Substitutions in a minibinder against TsaE

The target is the tRNA threonylcarbamoyladenosine biosynthesis protein TsaE from Alphaproteobacteria.

Target sequence: MSARTLDLADTAAAEAFGARLAARLKPGDAVLLSGDLGAGKTTLARAVIAALTGERDVPSPTYTLVQTYETGSGVELLHADLYRVEDEGELEELGLHEAFADAIVLVEWPDRLAERPENRLEIDLETLPGDGRRVRLTGSGSWERRLSDV

Starting binder sequence: MSEETERAFDRVLELMSGADPAVLRWLAWRRRSLRRALDRGDPGALEQVKRVERRVQRILALTNPDGRIDVAEVLEAFAELKRAVEAEEERRRR

A model of the two together, with the target as the first chain:
Amino acid sequence: MSARTLDLADTAAAEAFGARLAARLKPGDAVLLSGDLGAGKTTLARAVIAALTGERDVPSPTYTLVQTYETGSGVELLHADLYRVEDEGELEELGLHEAFADAIVLVEWPDRLAERPENRLEIDLETLPGDGRRVRLTGSGSWERRLSDV
Amino acid sequence: MSEETERAFDRVLELMSGADPAVLRWLAWRRRSLRRALDRGDPGALEQVKRVERRVQRILALTNPDGRIDVAEVLEAFAELKRAVEAEEERRRR
Repeated sequence: MSARTLDLADTAAAEAFGARLAARLKPGDAVLLSGDLGAGKTTLARAVIAALTGERDVPSPTYTLVQTYETGSGVELLHADLYRVEDEGELEELGLHEAFADAIVLVEWPDRLAERPENRLEIDLETLPGDGRRVRLTGSGSWERRLSDV
Repeated sequence: MSEETERAFDRVLELMSGADPAVLRWLAWRRRSLRRALDRGDPGALEQVKRVERRVQRILALTNPDGRIDVAEVLEAFAELKRAVEAEEERRRR
């Protein structure tokens, strides 16, 4: 397990970080986004999705709790928001377990997961005064060595 | 994934064609996930289908109040899909 901390001065810095992160993602990567409401989890997820797919209008997941995309390279990309998951049965129905093996998966509110995937990048966002964010990255699995690439 | 299983999933998608586009994209992804599991011989393909069926039932309970999607036919299509997956798994064990 490895860790980094960086500060993002504003939204543009957050978007640039999202694009850098996107460039390093491969099938089997899980990005787990934590932080208080309004900390920028969805903004970062949208930046990653835009960089990988070109989709700029990224709605929040709704009835499926998971939005699915295909990247320019044909890799599957999933965006899950687990804030409203009601129970473990509902979580299992989403199919995230299968996705972690084969896709790039962005998960908001990962504390709702029954188990975290071993190959994961955890990103904890904390607000700073103004529009700034502090980002704490923790890498597990392949991300232990890859964290320096972000 | 066998032609039989592909056709069974085609039937599910046909019956669900009036659903929200996000649901259809999710189903397409679940189909690809099922295909990968069957092609690799991974255990649990039938359980994947059962979970997809349960999720579809929850979605339809919330989003199909006027009955445009025939839930009974959707469930019959899932029964066929489960049968096809079971048959495909049985053939691979031989």

All structures and outcomes here are computed predictions, and none has been tested by experiment.

1. The V23N + W29V candidate is predicted to bind far more weakly than the baseline, which at this point is the starting design. Both positions lie in the binder's second helix. Val23 only grazes the target's Thr64, whereas Trp29 lies against target Thr68, Leu78, Gly95 and Ala99 and hydrogen bonds to Glu76. The candidate cannot be placed reliably on the target, so its contacts are unknown. Losing the broad indole ring is the likelier cause, since valine could cover little of that surface, but the paired substitutions cannot be separated. Neither is kept.

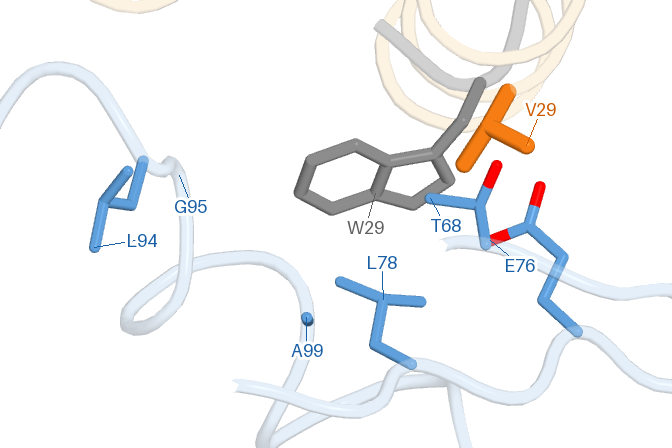
W29V is shown near target Thr68, Glu76, Leu78 and Ala99, with the old side chain in gray, the new one in orange and target residues in blue. These views use one predicted model apiece and draw its polar contacts as dashes; the discussion ignores those that don't recur across predictions.

2. With R32F in place, the baseline is expected to remain the better binder. Arg32, in the binder's second helix, forms a salt bridge with target Glu76, while phenylalanine finds no lasting partner. Binder Arg36 and Trp29 also lose their polar links to Glu76, although Trp29 now rests against it and binder Arg30 gains a hydrogen bond to the backbone of target Glu93. An uncharged ring appears to be a poor replacement beside this carboxylate, and it is not adopted.

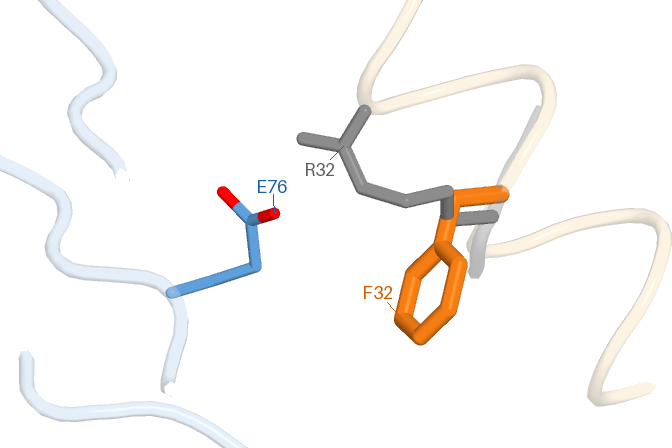
R32F is shown with target Glu76.

3. For R32K + R55K, the prediction is essentially unaltered binding. Binder Lys32 trades the salt bridge with target Glu76 for one with Glu70. In the binder's third helix, Arg55 hydrogen bonds to the backbone of target Tyr63, pairs with Glu90 and leans on Glu93 and Leu94. Lys55 keeps the backbone bond and lies against target Thr64 and Glu93, without the Glu90 bridge. Long, positive side chains may be enough at both sites, though opposing effects could be cancelling. The baseline keeps its arginines.

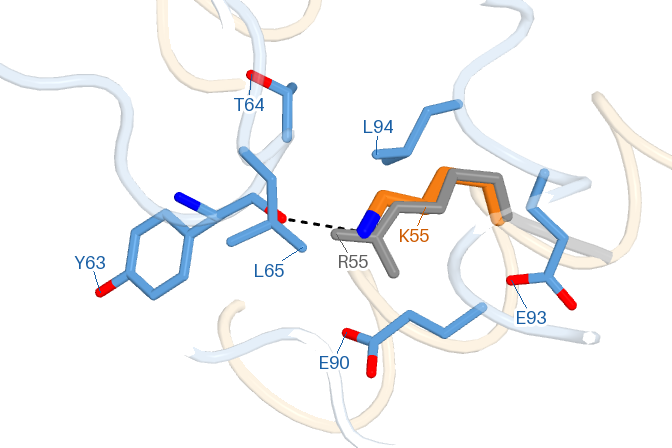
R55K is shown with target Tyr63, Thr64, Glu90, Glu93 and Leu94.

4. Set against the baseline, A22V + A28G is predicted to bind more tightly. Both substitutions fall in the binder's second helix. Ala22 just brushes target Thr64 and Gln67, while the larger valine settles against Thr64. Position 28 has no steady partner as either alanine or glycine. Binder Arg55 gains a hydrogen bond to the backbone of target Thr64, while binder Trp29 and Arg36 lose their polar links to target Glu76. Better filling of the space beside Thr64 is a plausible explanation, but neither substitution is tested alone. The pair enters the baseline.

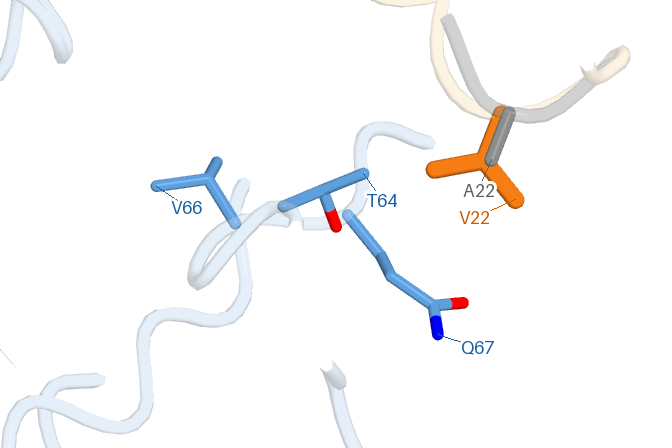
A22V is shown with target Thr64, Val66 and Gln67.

5. With P21E, engagement with the target is expected to strengthen. Position 21, at the start of the binder's second helix, makes no sustained contact with the target before or after. Nearby, however, binder Val23 comes to rest on target Tyr63, and binder Arg25 gains a salt bridge with target Glu55. Glutamate generally suits the first turn of a helix, and replacing the rigid proline may let this end seat differently. Any such benefit is indirect. P21E is carried forward.

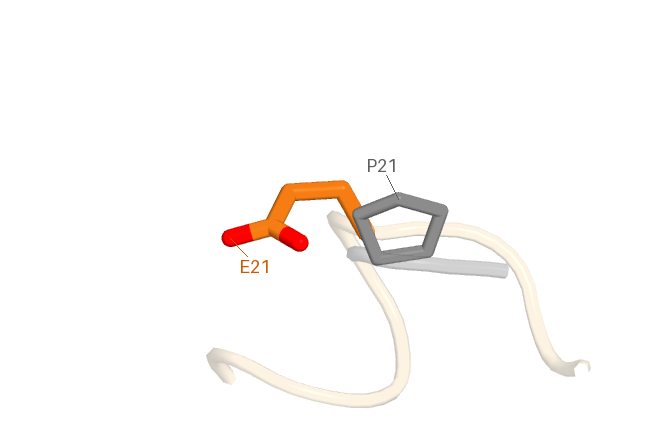
P21E is shown, with no target residue near enough to be drawn.

6. The R58K candidate is predicted to bind more weakly than the baseline. From the binder's third helix, Arg58 forms salt bridges with target Glu86 and Glu93 and lies along Glu90. Lysine retains only the interaction with Glu93, and binder Arg55 loses its bond to the backbone of target Thr64. Charge alone seems insufficient here: arginine's longer reach and broad guanidinium group can serve several carboxylates more readily than lysine's compact tip. Arg58 stays.

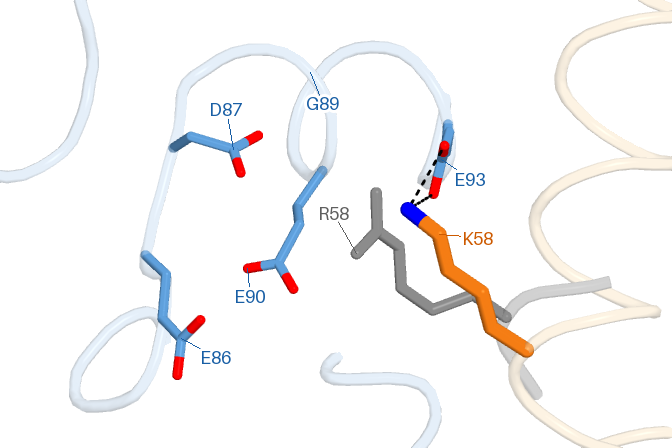
R58K is shown with target Glu86, Asp87, Glu90 and Glu93.

7. If R54F is made, the baseline is predicted to be the stronger binder of the two. Arg54, also in the binder's third helix, both touches target Glu93 and forms a salt bridge with it. Phenylalanine preserves the touch but cannot pair with the charge. With no other contact changing, this suggests that the electrostatic interaction matters and that covering the glutamate with a ring does not replace it. The substitution is dropped.

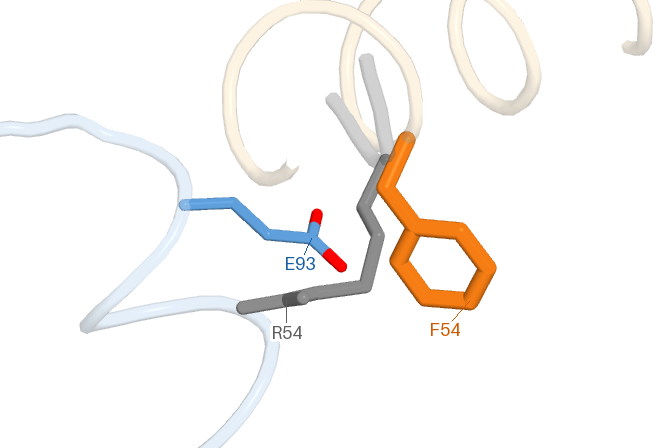
R54F is shown with target Glu93.

8. The modelled result for Q48A is severely impaired binding. Gln48, in the binder's third helix, sits against target Glu98, which the short alanine scarcely reaches. More distant contacts also go, including binder Val22 with target Gln67 and binder Trp26 with target Val66, while binder Arg58 shifts its packing from target Glu90 to Glu93. Gln48 may help set how both helices lie on the target, since its modest direct contact hardly explains so large a drop. The baseline is unchanged.

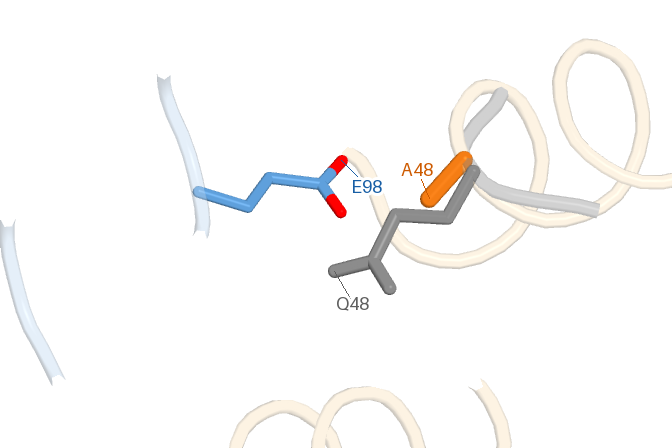
Q48A is shown with target Glu98.

9. Compared with the baseline, D20W is expected to bind much more weakly. Asp20, in the loop leading into the binder's second helix, hydrogen bonds to target Tyr63. Tryptophan lies against that tyrosine instead, and binder Val23 loses its own contact with it. The bulky ring thus seems to cost both a polar bond and a neighbor's packing. Aspartate also commonly caps the start of a helix, a role tryptophan fills poorly. Asp20 is retained.

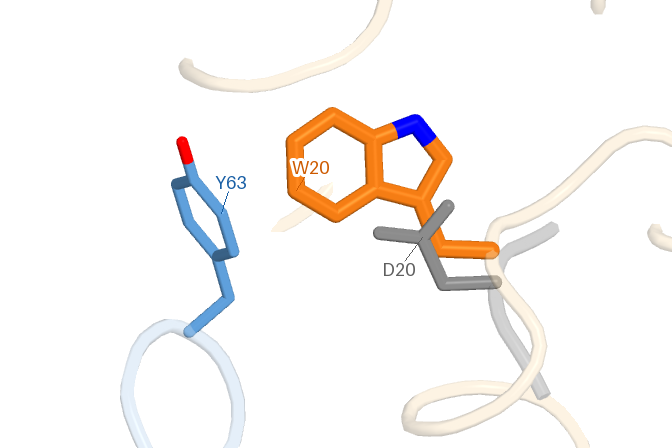
D20W is shown with target Tyr63.

10. With R58Q, predicted engagement with the target fades sharply. Binder Gln58 offers only a hydrogen bond to target Glu93, in place of arginine's salt bridges to Glu86 and Glu93 and its contact with Glu90. Binder Val22 also leaves target Thr64, and binder Arg55 loses its bond to the backbone of target Tyr63. Glutamine fares worse than lysine did, suggesting that this acidic cluster needs a positive charge and is best served by arginine. The candidate is set aside.

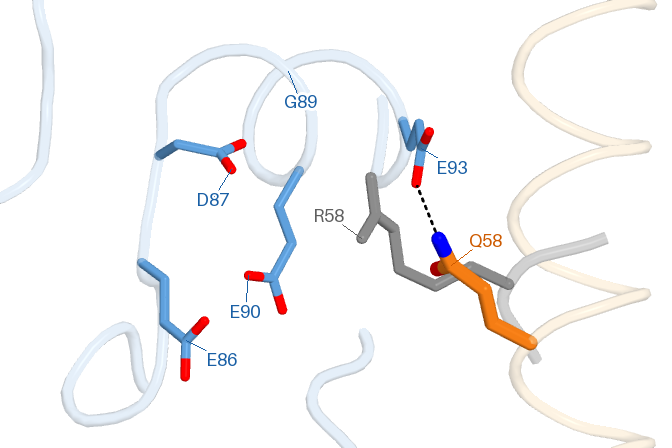
R58Q is shown with target Glu86, Asp87, Glu90 and Glu93.

11. The L62I candidate is predicted to show weaker binding than the baseline. Leu62, late in the binder's third helix, has only a glancing contact with target Tyr63, and isoleucine has no steady one. Binder Trp26 loses touch with target Val66, while binder Arg51 and Arg58 gain packing against target Glu93. These small shifts do not clearly explain the result, although isoleucine's branching near the backbone may suit the helix less well. Leu62 remains.

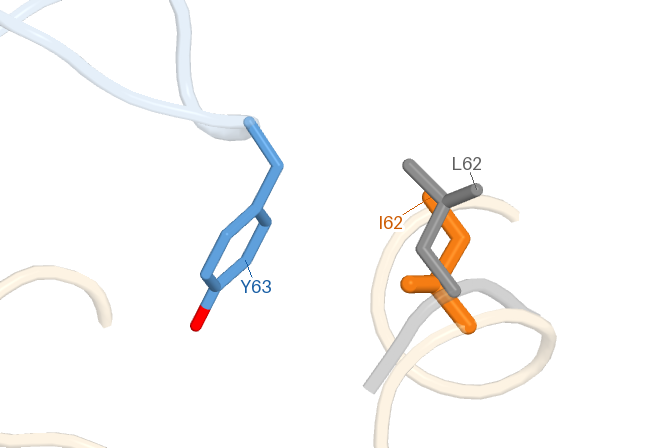
L62I is shown with target Tyr63.

12. If W29H goes ahead, the baseline is expected to be by far the better binder. Binder His29 still meets target Thr68, Glu76 and Leu78, and even adds a hydrogen bond to Glu76, but it does not reach Gly95 or Ala99. Tryptophan spans from the target's strands across to those residues, and the smaller, more polar ring apparently cannot make up for the lost coverage. This agrees with the first candidate, which also shrinks this side chain. Trp29 is kept.

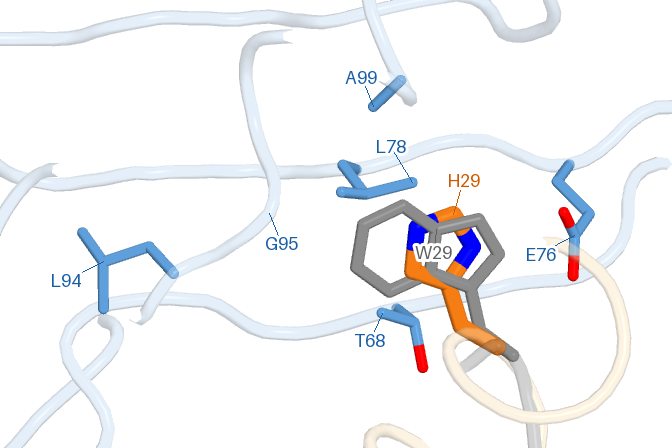
W29H is shown with target Thr68, Glu76, Leu78, Gly95 and Ala99.

13. For V52A, the prediction is improved binding. Neither valine nor alanine at this position in the binder's third helix has a persistent contact with the target, and no contacts change elsewhere, so the interface does not explain the gain. Alanine favors helices more than valine does and may steady the segment carrying binder Arg51, Arg54 and Arg55, but that is conjecture. V52A joins the baseline.

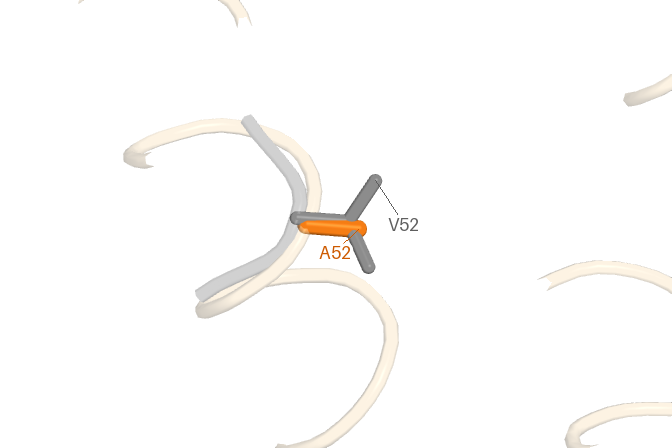
V52A is shown, with no target residue within drawing range.

14. Measured against the baseline, R55V is predicted to bind far more weakly. Binder Val55 still touches target Glu93 and Leu94, but gives up arginine's salt bridge to Glu90 and its hydrogen bonds to the backbone of Tyr63 and Thr64. Other contacts rearrange, with binder Val22 moving from target Thr64 to Pro61 and binder Arg58 leaving target Glu90. Lysine was tolerated here alongside R32K and kept the Tyr63 bond, so a long, positive hydrogen bond donor seems more important than the Glu90 bridge itself. Arg55 stays.

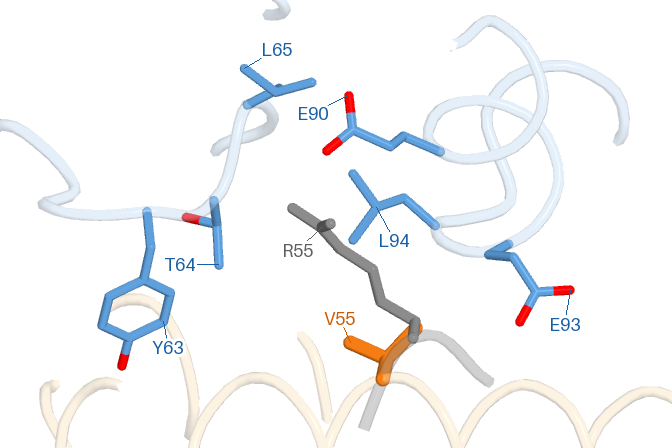
R55V is shown with target Tyr63, Thr64, Glu90, Glu93 and Leu94.

15. With R25M + R30L, engagement with the target is expected to fall steeply. Both substitutions remove a charge from the binder's second helix. Met25 keeps its main-chain hydrogen bond to target Thr68 but loses arginine's further bond to that residue's backbone and its salt bridge with Glu55. Leu30 has no stable partner, whereas Arg30 pairs with target Glu98. Binder Arg55 also loses its links to target Tyr63 and Glu90, and gains elsewhere, such as binder Trp29 against target Glu98, evidently do not compensate. The loss cannot be assigned to either substitution, and neither is kept.

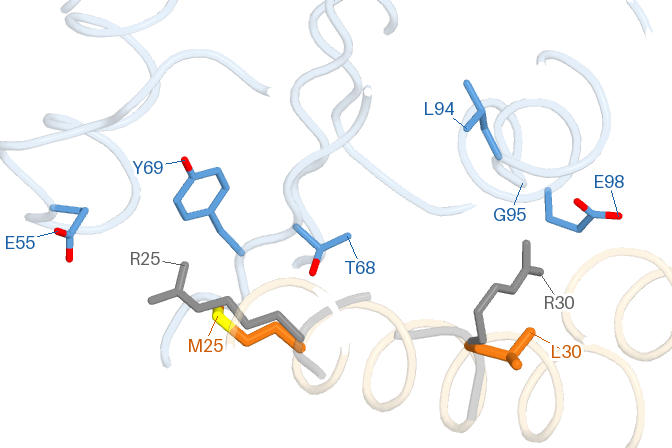
R25M + R30L is shown with target Glu55, Thr68 and Glu98.

16. The R30E candidate is expected to bind much more weakly than the baseline. Binder Glu30 forfeits the salt bridge with target Glu98 and only skims Leu94. The binder's tryptophans suffer too: Trp26 loses its hydrogen bond to the backbone of target Leu94, and Trp29 comes away from target Gly95. Placing a negative charge near Glu98 probably adds repulsion to the loss of the bridge, loosening this stretch of helix from the target. The substitution is not adopted.

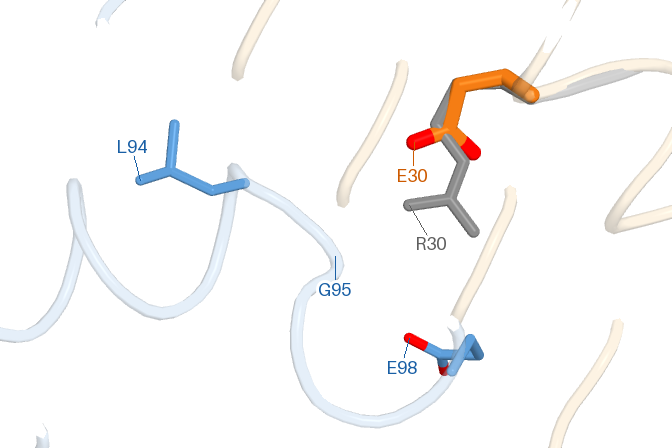
R30E is shown with target Leu94, Gly95 and Glu98.

17. With R25Q + R30H in place, the baseline is predicted to remain the better binder. Binder Gln25, like methionine, retains only the main-chain bond to target Thr68, and binder His30 makes no consistent contact. The salt bridges to target Glu55 and Glu98 are again gone, but the rest of the interface holds, which may be why the loss is smaller than with R25M + R30L. Polar residues may suit these acidic surroundings better than hydrophobic ones, yet this pair still falls short of the arginines and is dropped.

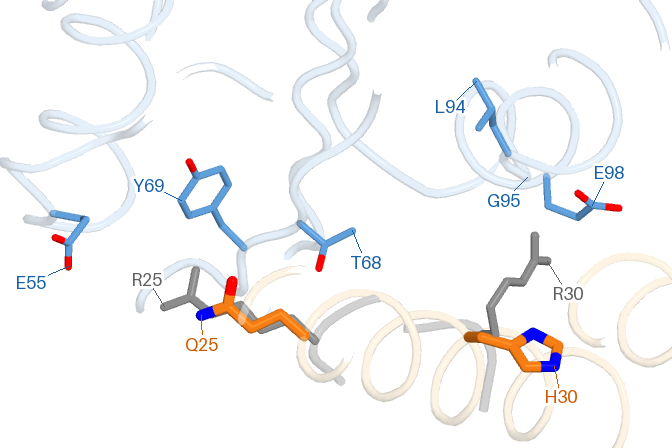
R25Q + R30H is shown with target Glu55, Thr68 and Glu98.

The best design overall is the baseline reached with candidate 13, carrying P21E + A22V + A28G + V52A. It is predicted to bind far better than the starting design, and its interface is modelled with confidence.

Final binder sequence: MSEETERAFDRVLELMSGADEVVLRWLGWRRRSLRRALDRGDPGALEQVKRAERRVQRILALTNPDGRIDVAEVLEAFAELKRAVEAEEERRRR

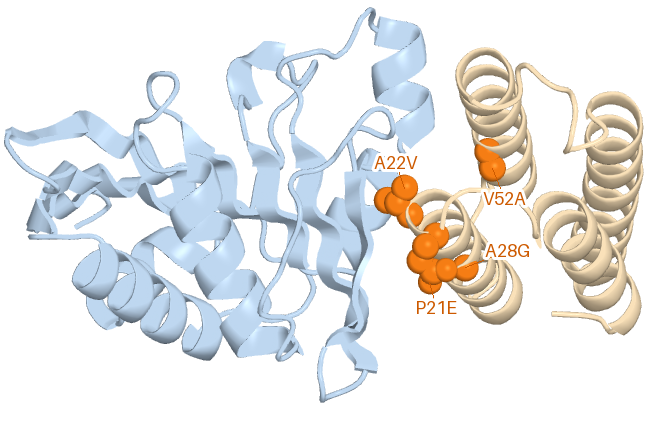
The whole final complex is shown with the target in pale blue, the binder in pale orange and the side chains that differ from the start as orange spheres.

Against this target, the predictions favor a large aromatic anchor surrounded by long, positive side chains. Binder Trp29 covers target Thr68, Glu76, Leu78, Gly95 and Ala99, with binder Trp26 bonding to the backbone of target Leu94 beside it. On the second helix, the favored arginines are Arg25 for target Glu55, Arg30 for Glu98 and Arg32 for Glu76. On the third, Arg54, Arg55 and especially Arg58 serve the target's acidic stretch from Glu86 to Glu93. Lysine appears tolerable at binder positions 32 and 55 when introduced together, but not at 58. Binder Arg36, Arg40 and Arg51 also form salt bridges, though these positions and Trp26 remain unvaried.

The predictions also favor keeping binder Gln48 against target Glu98, Asp20 bonded to target Tyr63, and leucine at position 62. They argue against shrinking Trp29 or Gln48, adding bulk at position 20, and neutralizing or reversing the charges that face the target's acidic residues. The predicted gains come from modest substitutions that leave those residues in place: valine at binder position 22 beside target Thr64, introduced with Gly28, and Glu21 and Ala52, which make no steady contact with the target.